Designing a small binder for a DUF424 family protein

An exposed sheet edge poses a chemical problem: its backbone groups need hydrogen-bond partners, while the side chains beside it mix greasy and polar surfaces that a binder has to accommodate together. This site, on a DUF424 family protein from the TACK group, combined such an edge with a neighboring sheet face and helices. All structures and binding effects here were computed, and none has been checked by experiment.

Target sequence: MACDEASRKQGFYVKVHCANDQVLVAACDAELLGKAIRTKGGLDIYVSERFYGGSLMTPEDALEAMKSATSLNLMGNRIVNLALSSKIGHPDSVMVVGGVAHLILIHV

Starting binder: RKIIAISKKNREEARRAARELVKAFEEAAAEAEEEEEEEEEATELLEVIKDLKMQFEAHLEENEEQ

In silico complex, binder last:
Amino acid sequence: MACDEASRKQGFYVKVHCANDQVLVAACDAELLGKAIRTKGGLDIYVSERFYGGSLMTPEDALEAMKSATSLNLMGNRIVNLALSSKIGHPDSVMVVGGVAHLILIHV
Amino acid sequence: RKIIAISKKNREEARRAARELVKAFEEAAAEAEEEEEEEEEATELLEVIKDLKMQFEAHLEENEEQ
């Protein structure tokens, strides 16, 4: 019962989407999955379970998935900070909406 | 090999990279539709495409809010 809350505060949901030679890793802070983020313009951004709702991972496993991807879609302050601390992405490329960081990277 | 961040600072490169990623998913969705027994996979791929397009638009449009 209580383990879901602790896992959400420490872990990340990571879903891998494969299409041809693309390996897209969609990851979010676990506590954000399925929630709406309200923007200043009144629009909601949904942390889609279909898009992000894969495996619940530790920070170490999430980093390994991120390093294996050809593209990244990271939603949340914790997962984006984790990526940046490991030299994945750049702070200048992070979009912050409703106080939530979102980072999209594509290998070309 | 290059890494392109989807941001307003590199709009032209970002739009090109985004179109290529969407195209890969569109091709995969078309292939899944041809298989018929992969209908759930095709539906999931179409939703991924919808989410990607919406997110790319949000990142690449002019936005005065921080």

The 66-residue binder met the target with a short strand and two helices. Each candidate was compared with the parent sequence, meaning the best design up to that point. Every edit was in the binder.

1. Glu47Asp shortened a second-helix acid that lay against target Arg50. Computed binding was essentially unchanged, and the parent stayed. Asp47 kept the contact and added a salt bridge to Arg50, perhaps worth little because water competes for surface charges.

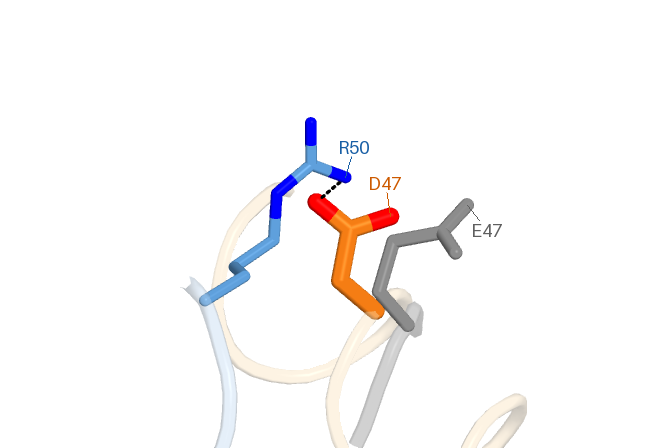
Glu47Asp beside target Arg50, with the old side chain gray, the new one orange and target residues blue. Here and below, any dashes link polar atoms that lie close in one sampled model; a bond that most other predictions lack is treated as absent in the text.

2. Ala17His and Phe56Leu changed a first-helix residue touching target Ile106 and a second-helix ring covering target Ile104 and Ile106. Computed binding fell sharply, and both were discarded. No reliable pose emerged. Histidine may have crowded a small space, or leucine may have left the isoleucines poorly covered.

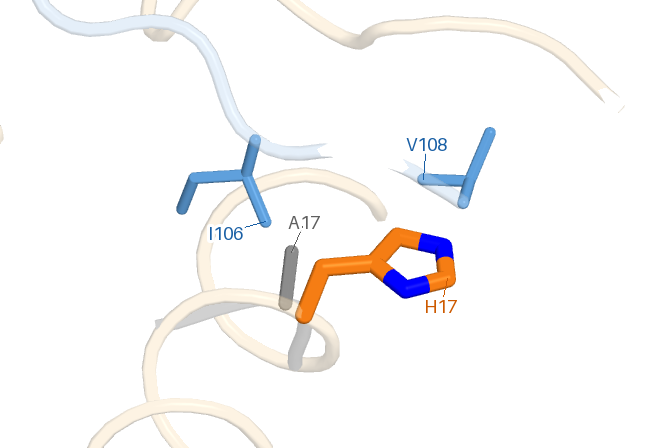
Ala17His with target Ile106 and Val108.

3. Ile4Ala trimmed a strand residue that touched target Val108 and made a backbone hydrogen bond to target Ile106, while Lys9Asp reversed a loop charge paired with target Asp92. The candidate ranked far lower and was dropped. Ala4 kept the backbone bond but lost Val108, and Asp9 had no stable partner. Lost packing and repulsion between acids were both plausible causes.

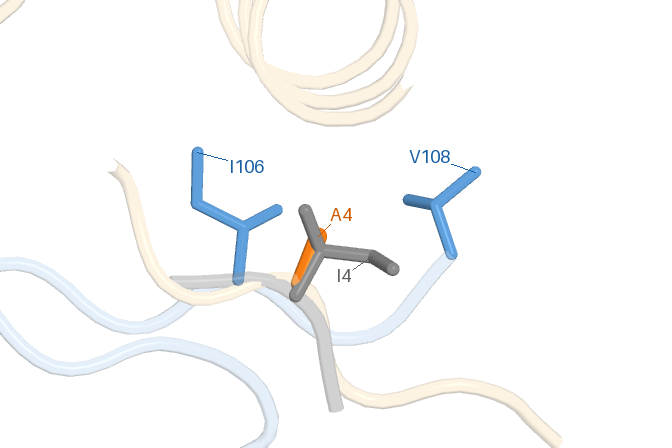
Ile4Ala with target Ile106 and Val108.

4. Glu47Ser replaced the acid against target Arg50 with a small, neutral residue. It was predicted to strengthen binding and entered the parent sequence. Ser47 still touched Arg50, which now formed a salt bridge with binder Glu44. Removing a competing acid may have freed the arginine for a better-placed partner.

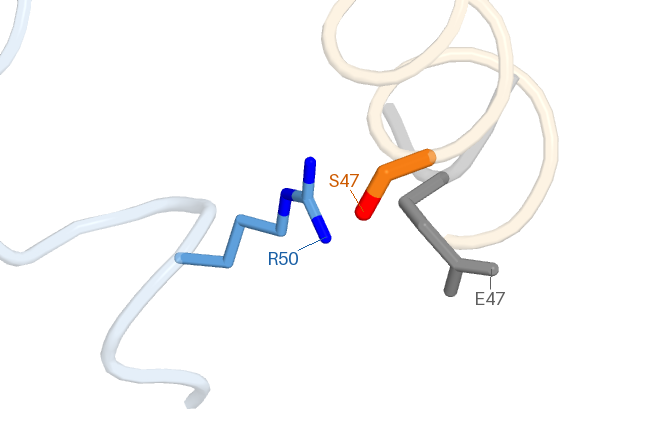
Glu47Ser next to target Arg50.

5. Glu44Asp shortened the acid bridging target Lys15 and Arg50, and Leu52Ile reshaped a second-helix residue contacting target Leu24 and Phe51. A large predicted loss followed, so neither was kept. Asp44 no longer reached Lys15, Ile52 lost Phe51, and binder Phe56 left target Ile104 and Ile106. Shorter reach or branching near the backbone may have unsettled this helix.

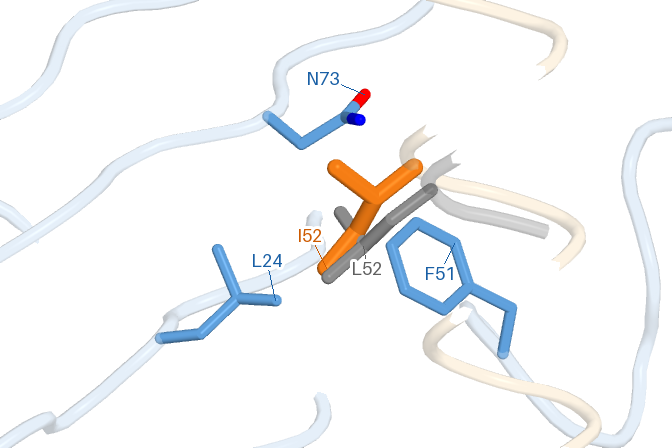
Leu52Ile among target Leu24, Phe51 and Asn73.

6. Ile4Val shortened the strand residue against target Val108, and Ala5Tyr enlarged one that only grazed target Ser93, Ile104 and Leu105. The candidate ranked about level, leaving the parent in place. Val4 preserved the old contacts, and Tyr5 settled against target Gly89, Ser93 and Leu105. The extra contact brought no net benefit, though opposing effects could have canceled.

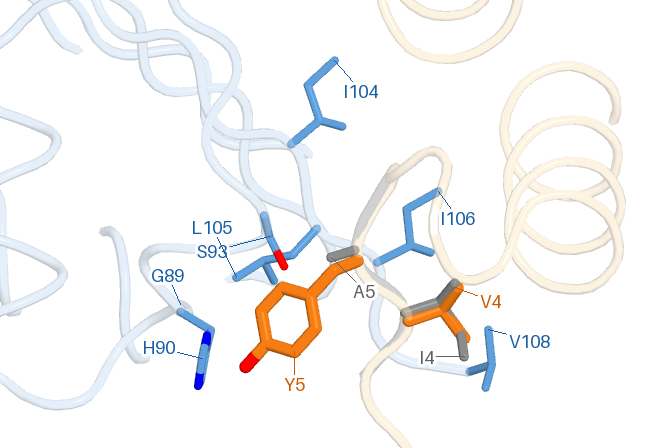
Ala5Tyr and Ile4Val with target Gly89, Ser93, Leu105, Ile106 and Val108.

7. Ser47Lys put a positive charge where serine touched target Arg50, and Val48Leu enlarged the neighbor resting on target His17. This candidate was predicted to bind more weakly and was set aside. Both contacts persisted and Leu48 reached target Phe51, but binder Glu44 lost target Lys15 and binder Asp51 lost Phe51. Charge repulsion or added bulk may have shifted the helix.

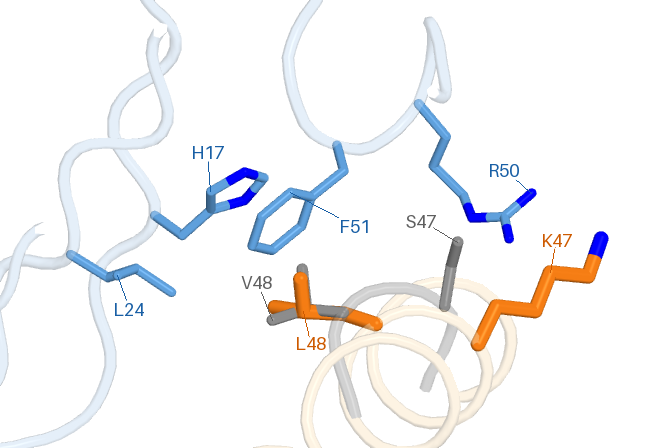
Val48Leu and Ser47Lys near target His17, Leu24, Arg50 and Phe51.

8. Ala18Gly removed a first-helix methyl group at the fringe of target Ile106, and Phe56Lys replaced the ring over target Ile104 and Ile106. Computed binding went down steeply, and the pair was rejected. The complex could not be placed with confidence. Burying a charge against isoleucines would be costly, and glycine may also have loosened the helix.

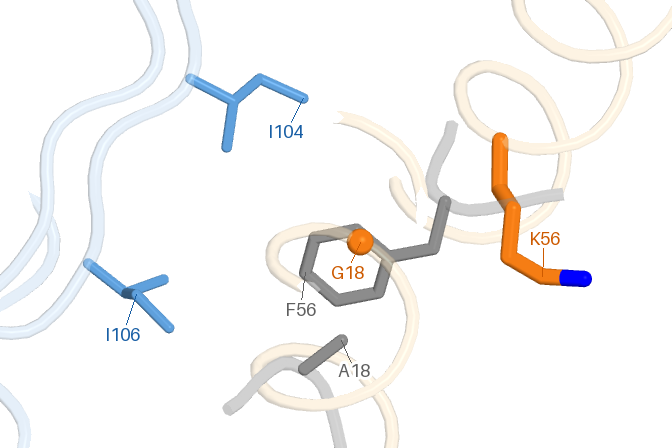
Phe56Lys and Ala18Gly with target Ile104 and Ile106.

9. Ala17Leu enlarged the residue touching target Ile106, while Phe25Tyr added a hydroxyl to a first-helix ring lying across target His17, Cys18, Ala19 and Leu24. The predicted loss was large, and the parent stood. With no dependable pose, the cause remained uncertain. Crowding at binder position 17 would fit the histidine candidate too, but the hydroxyl might also have lacked room.

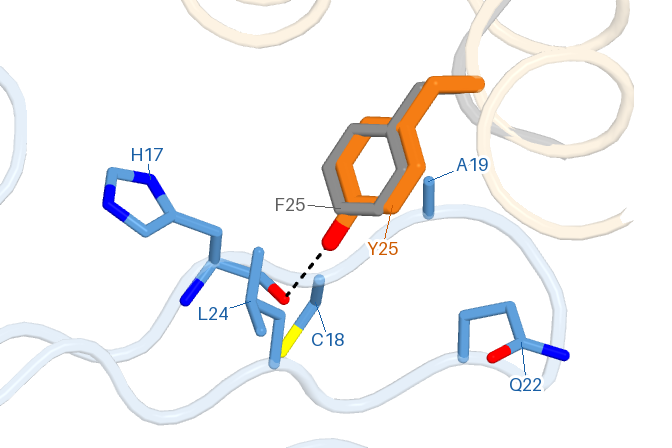
Phe25Tyr among target His17, Cys18, Ala19, Gln22 and Leu24.

10. Asp51Thr and Gln55Met changed second-helix residues: the aspartate touched target Phe51, and the glutamine contacted target His102 and hydrogen-bonded to target Tyr52 and Asn73. Computed binding went up, and both were carried forward. Thr51 stayed against Phe51, while Met55 gave up the hydrogen bonds and nestled among Phe51, Tyr52 and His102. This aromatic patch apparently suited less polar partners, although the credit could not be divided.

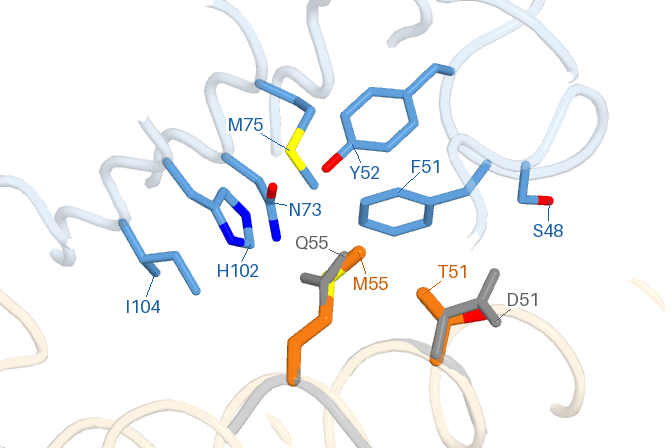
Gln55Met and Asp51Thr with target Phe51, Tyr52, Asn73 and His102.

11. Ile3Val shortened a strand residue against target Leu105 and His107, and Ala28Leu enlarged a first-helix residue against target Ala19. Predicted binding held steady, and neither was adopted. Both retained the same partners, suggesting that valine sufficed on the strand and leucine found nothing new to cover.

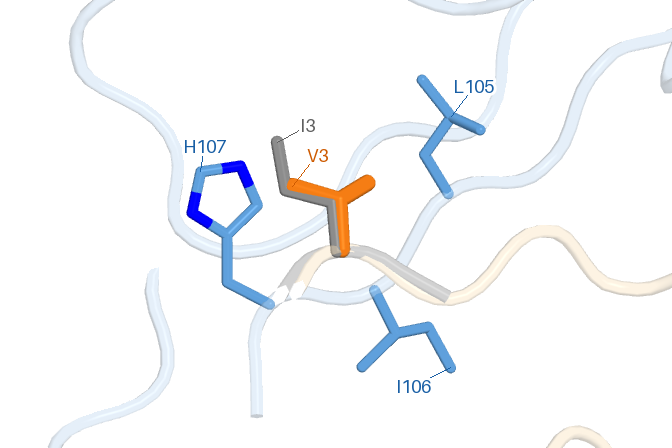
Ile3Val with target Leu105, Ile106 and His107.

12. Val48Gln put a longer, polar side chain where valine met target His17. This single edit was predicted to weaken binding greatly and was discarded. No trustworthy pose remained. The space probably called for a compact residue and could not easily take a long amide.

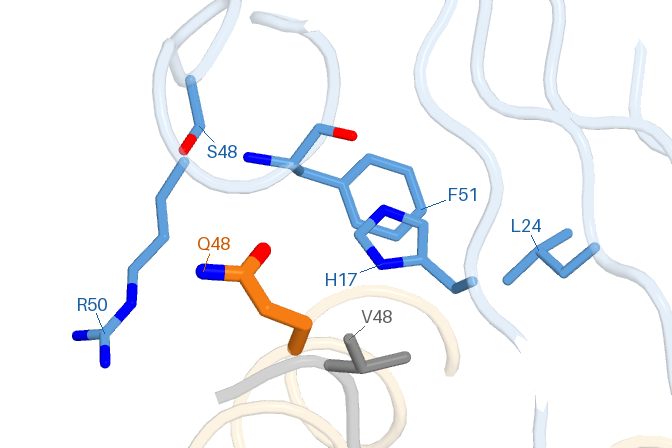
Val48Gln laid onto the earlier design's pose, near target His17, Leu24, Arg50 and Phe51.

13. Lys2Leu changed a strand residue that touched target Val108 and bonded to its backbone, and Lys9Met removed the charge paired with target Asp92. The candidate ranked much lower, so the parent remained. Leu2 merely brushed the target strand's end, without the backbone bond, and Met9 found no lasting contact. Losing either anchor could explain the result, though both candidates lacking Lys9 had fared badly.

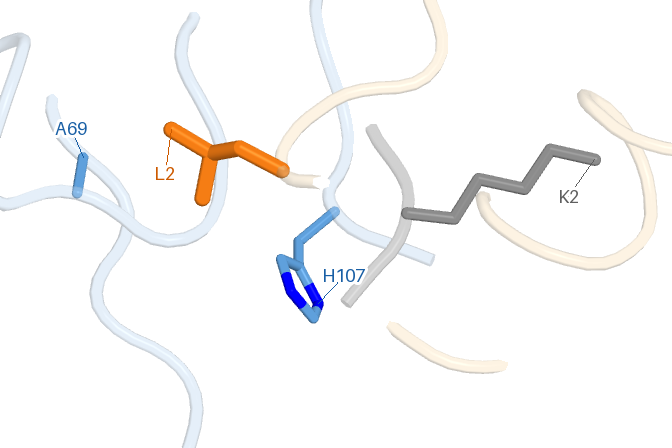
Lys2Leu with target Ala69 and His107, the old binder laid onto the new pose.

14. Ala28Ile introduced a branched side chain where alanine touched target Ala19. Computed binding went down, and alanine stayed. Ile28 kept that contact, while binder Ser47 lost target Arg50. Since leucine had seemed tolerable here, branching close to the helix backbone was a likelier problem than size alone.

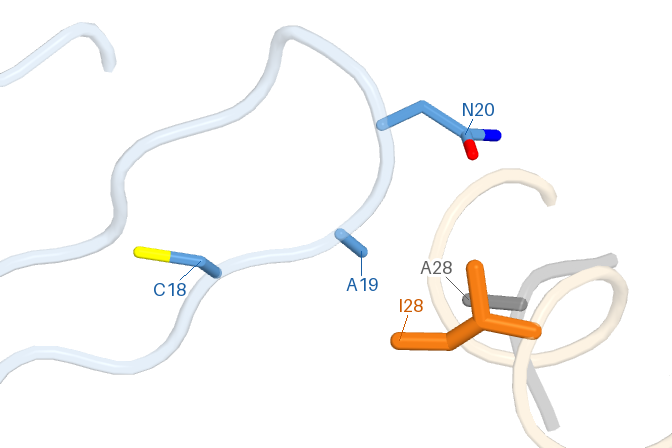
Ala28Ile beside target Cys18, Ala19 and Asn20.

15. Glu20Tyr replaced a first-helix acid with no consistent target contact, and Ala58Ile enlarged a second-helix residue just within reach of target Met95. The result was a predicted gain, and both joined the parent sequence. Tyr20 hydrogen-bonded to target Gln22 and leaned on target Val108, while Ile58 met target Ile45. Binder Ile6 also reached Met95, although binder His59 lost some packing. Covering more nonpolar surface at the margins probably helped, but neither edit was tested alone.

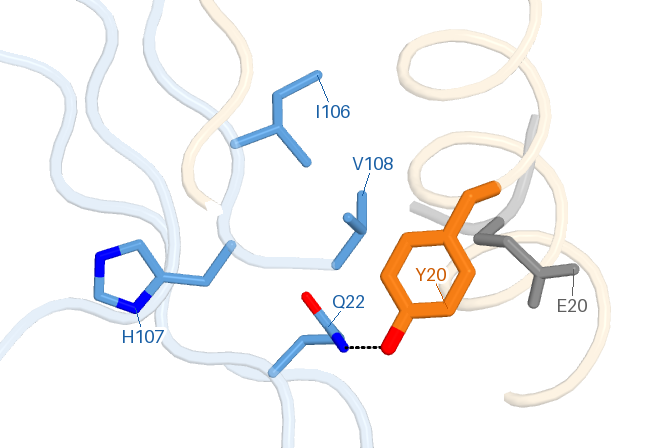
Glu20Tyr with target Gln22, Ile106, His107 and Val108.

16. Leu21Met altered a first-helix residue touching target Gln22, Ser71 and Ile106, and Leu52Phe enlarged the one against target Leu24 and Phe51. The pair was predicted to bind far more weakly and was dropped. Met21 retained only Gln22, Phe52 made just glancing contacts, and binder Tyr20 lost its hydrogen bond. Despite new contacts elsewhere, the central fit seemed to depend on leucine's shape at one or both positions.

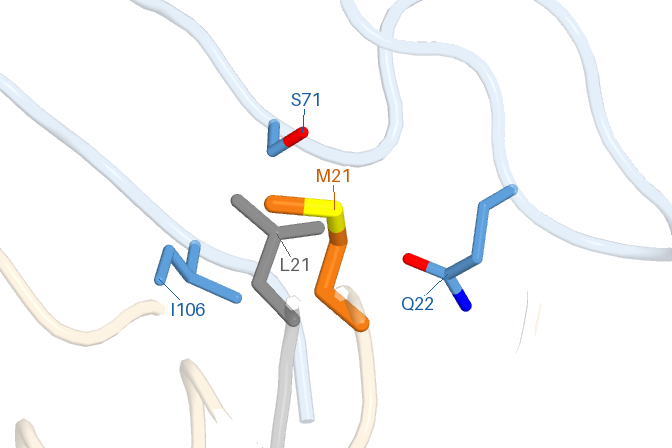
Leu21Met with target Gln22, Ser71 and Ile106.

17. Lys2His changed the residue whose backbone bonded to target Val108, and Glu35Ala changed a loop residue with no regular target partner. The ranking hardly moved, and the parent was retained. His2 preserved the bond and Ala35 stayed unengaged, suggesting that strand pairing mattered more at binder position 2 than lysine itself.

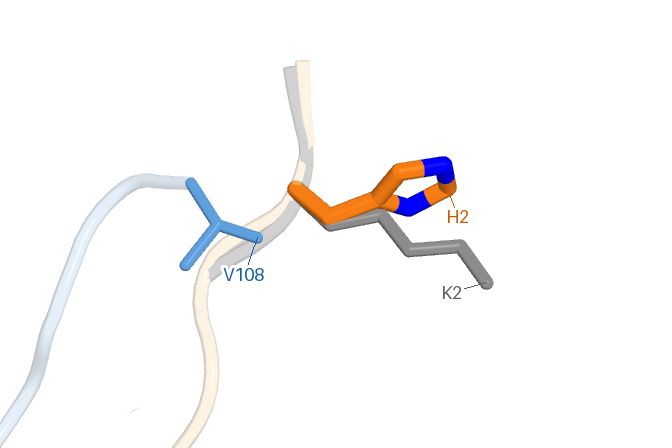
Lys2His beside target Val108.

18. Val48Thr added a hydroxyl where valine touched target His17, and Met54Ser shortened a second-helix residue with no persistent contact. Computed binding stayed about the same, so neither was kept. Thr48 hydrogen-bonded to His17 and also touched target Phe51, Ser54 made no steady contact, and binder Lys9 lost its bond to the backbone of target Asp92. Threonine's valine-like shape probably let it fit where glutamine had not.

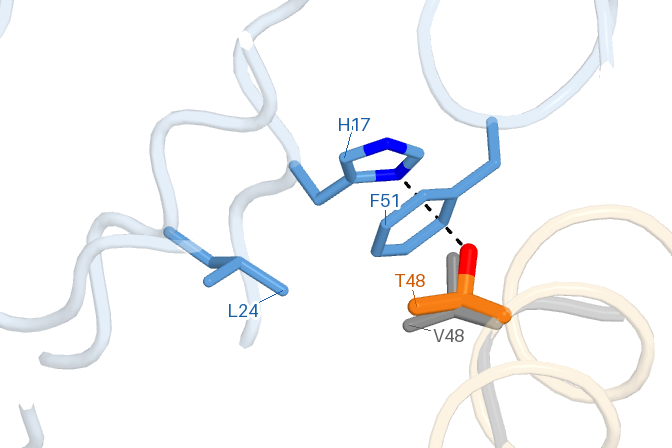
Val48Thr with target His17, Leu24 and Phe51.

19. Ala28Leu enlarged the residue against target Ala19, and Ser47Thr added a methyl group beside target Arg50. The candidate ranked lower and was not adopted. Both contacts survived, but binder Ile3 lost target Leu105 and binder Lys9 lost its bond to Asp92. Leucine's earlier neutral showing cast some suspicion on threonine, though the local contacts did not explain the loss.

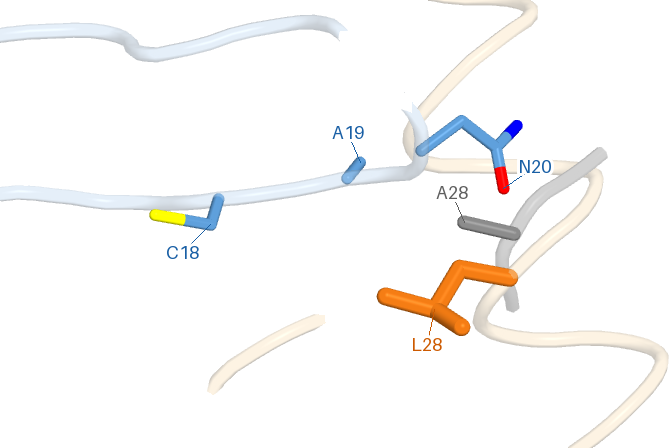
Ala28Leu near target Cys18, Ala19 and Asn20.

The best design was candidate 15, carrying Glu20Tyr, Glu47Ser, Asp51Thr, Gln55Met and Ala58Ile. It ranked far above the start in predicted binding, with a confidently modeled interface.

Final binder: RKIIAISKKNREEARRAARYLVKAFEEAAAEAEEEEEEEEEATELLSVIKTLKMMFEIHLEENEEQ

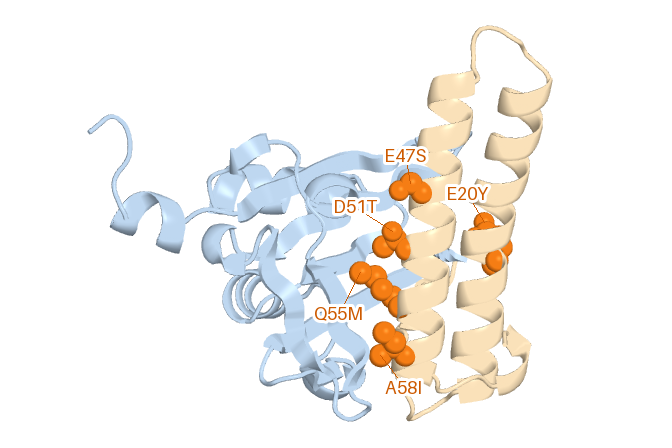
The final complex, with the target pale blue, the binder pale orange and side chains that differ from the start as orange spheres.

The predictions favored a binder that paired its backbone, at positions 2, 4 and 6, with target Val108, Ile106 and Ile104. They favored branched hydrophobic side chains at binder positions 3, 4 and 6, and lysine at 9 near target Asp92. Over the sheet face, the preferred binder set was small Ala17 and Ala28, leucines at 21 and 52, phenylalanines at 25 and 56, and compact valine or threonine at 48. Much of that evidence came from paired edits, so individual requirements remained uncertain.

Around this core, the predictions favored binder Thr51 and Met55 against the target's aromatic patch, Tyr20 by target Gln22 and Val108, and Ile58 by target Ile45. Binder Glu44 served target Lys15 and Arg50, with a small, neutral Ser47 alongside. The choices to avoid were a long polar residue at binder position 48, isoleucine at 28 and, less certainly, bulk at 17, charge at 56 or the loss of Lys9. An added salt bridge or hydrogen bond did not by itself assure a predicted gain.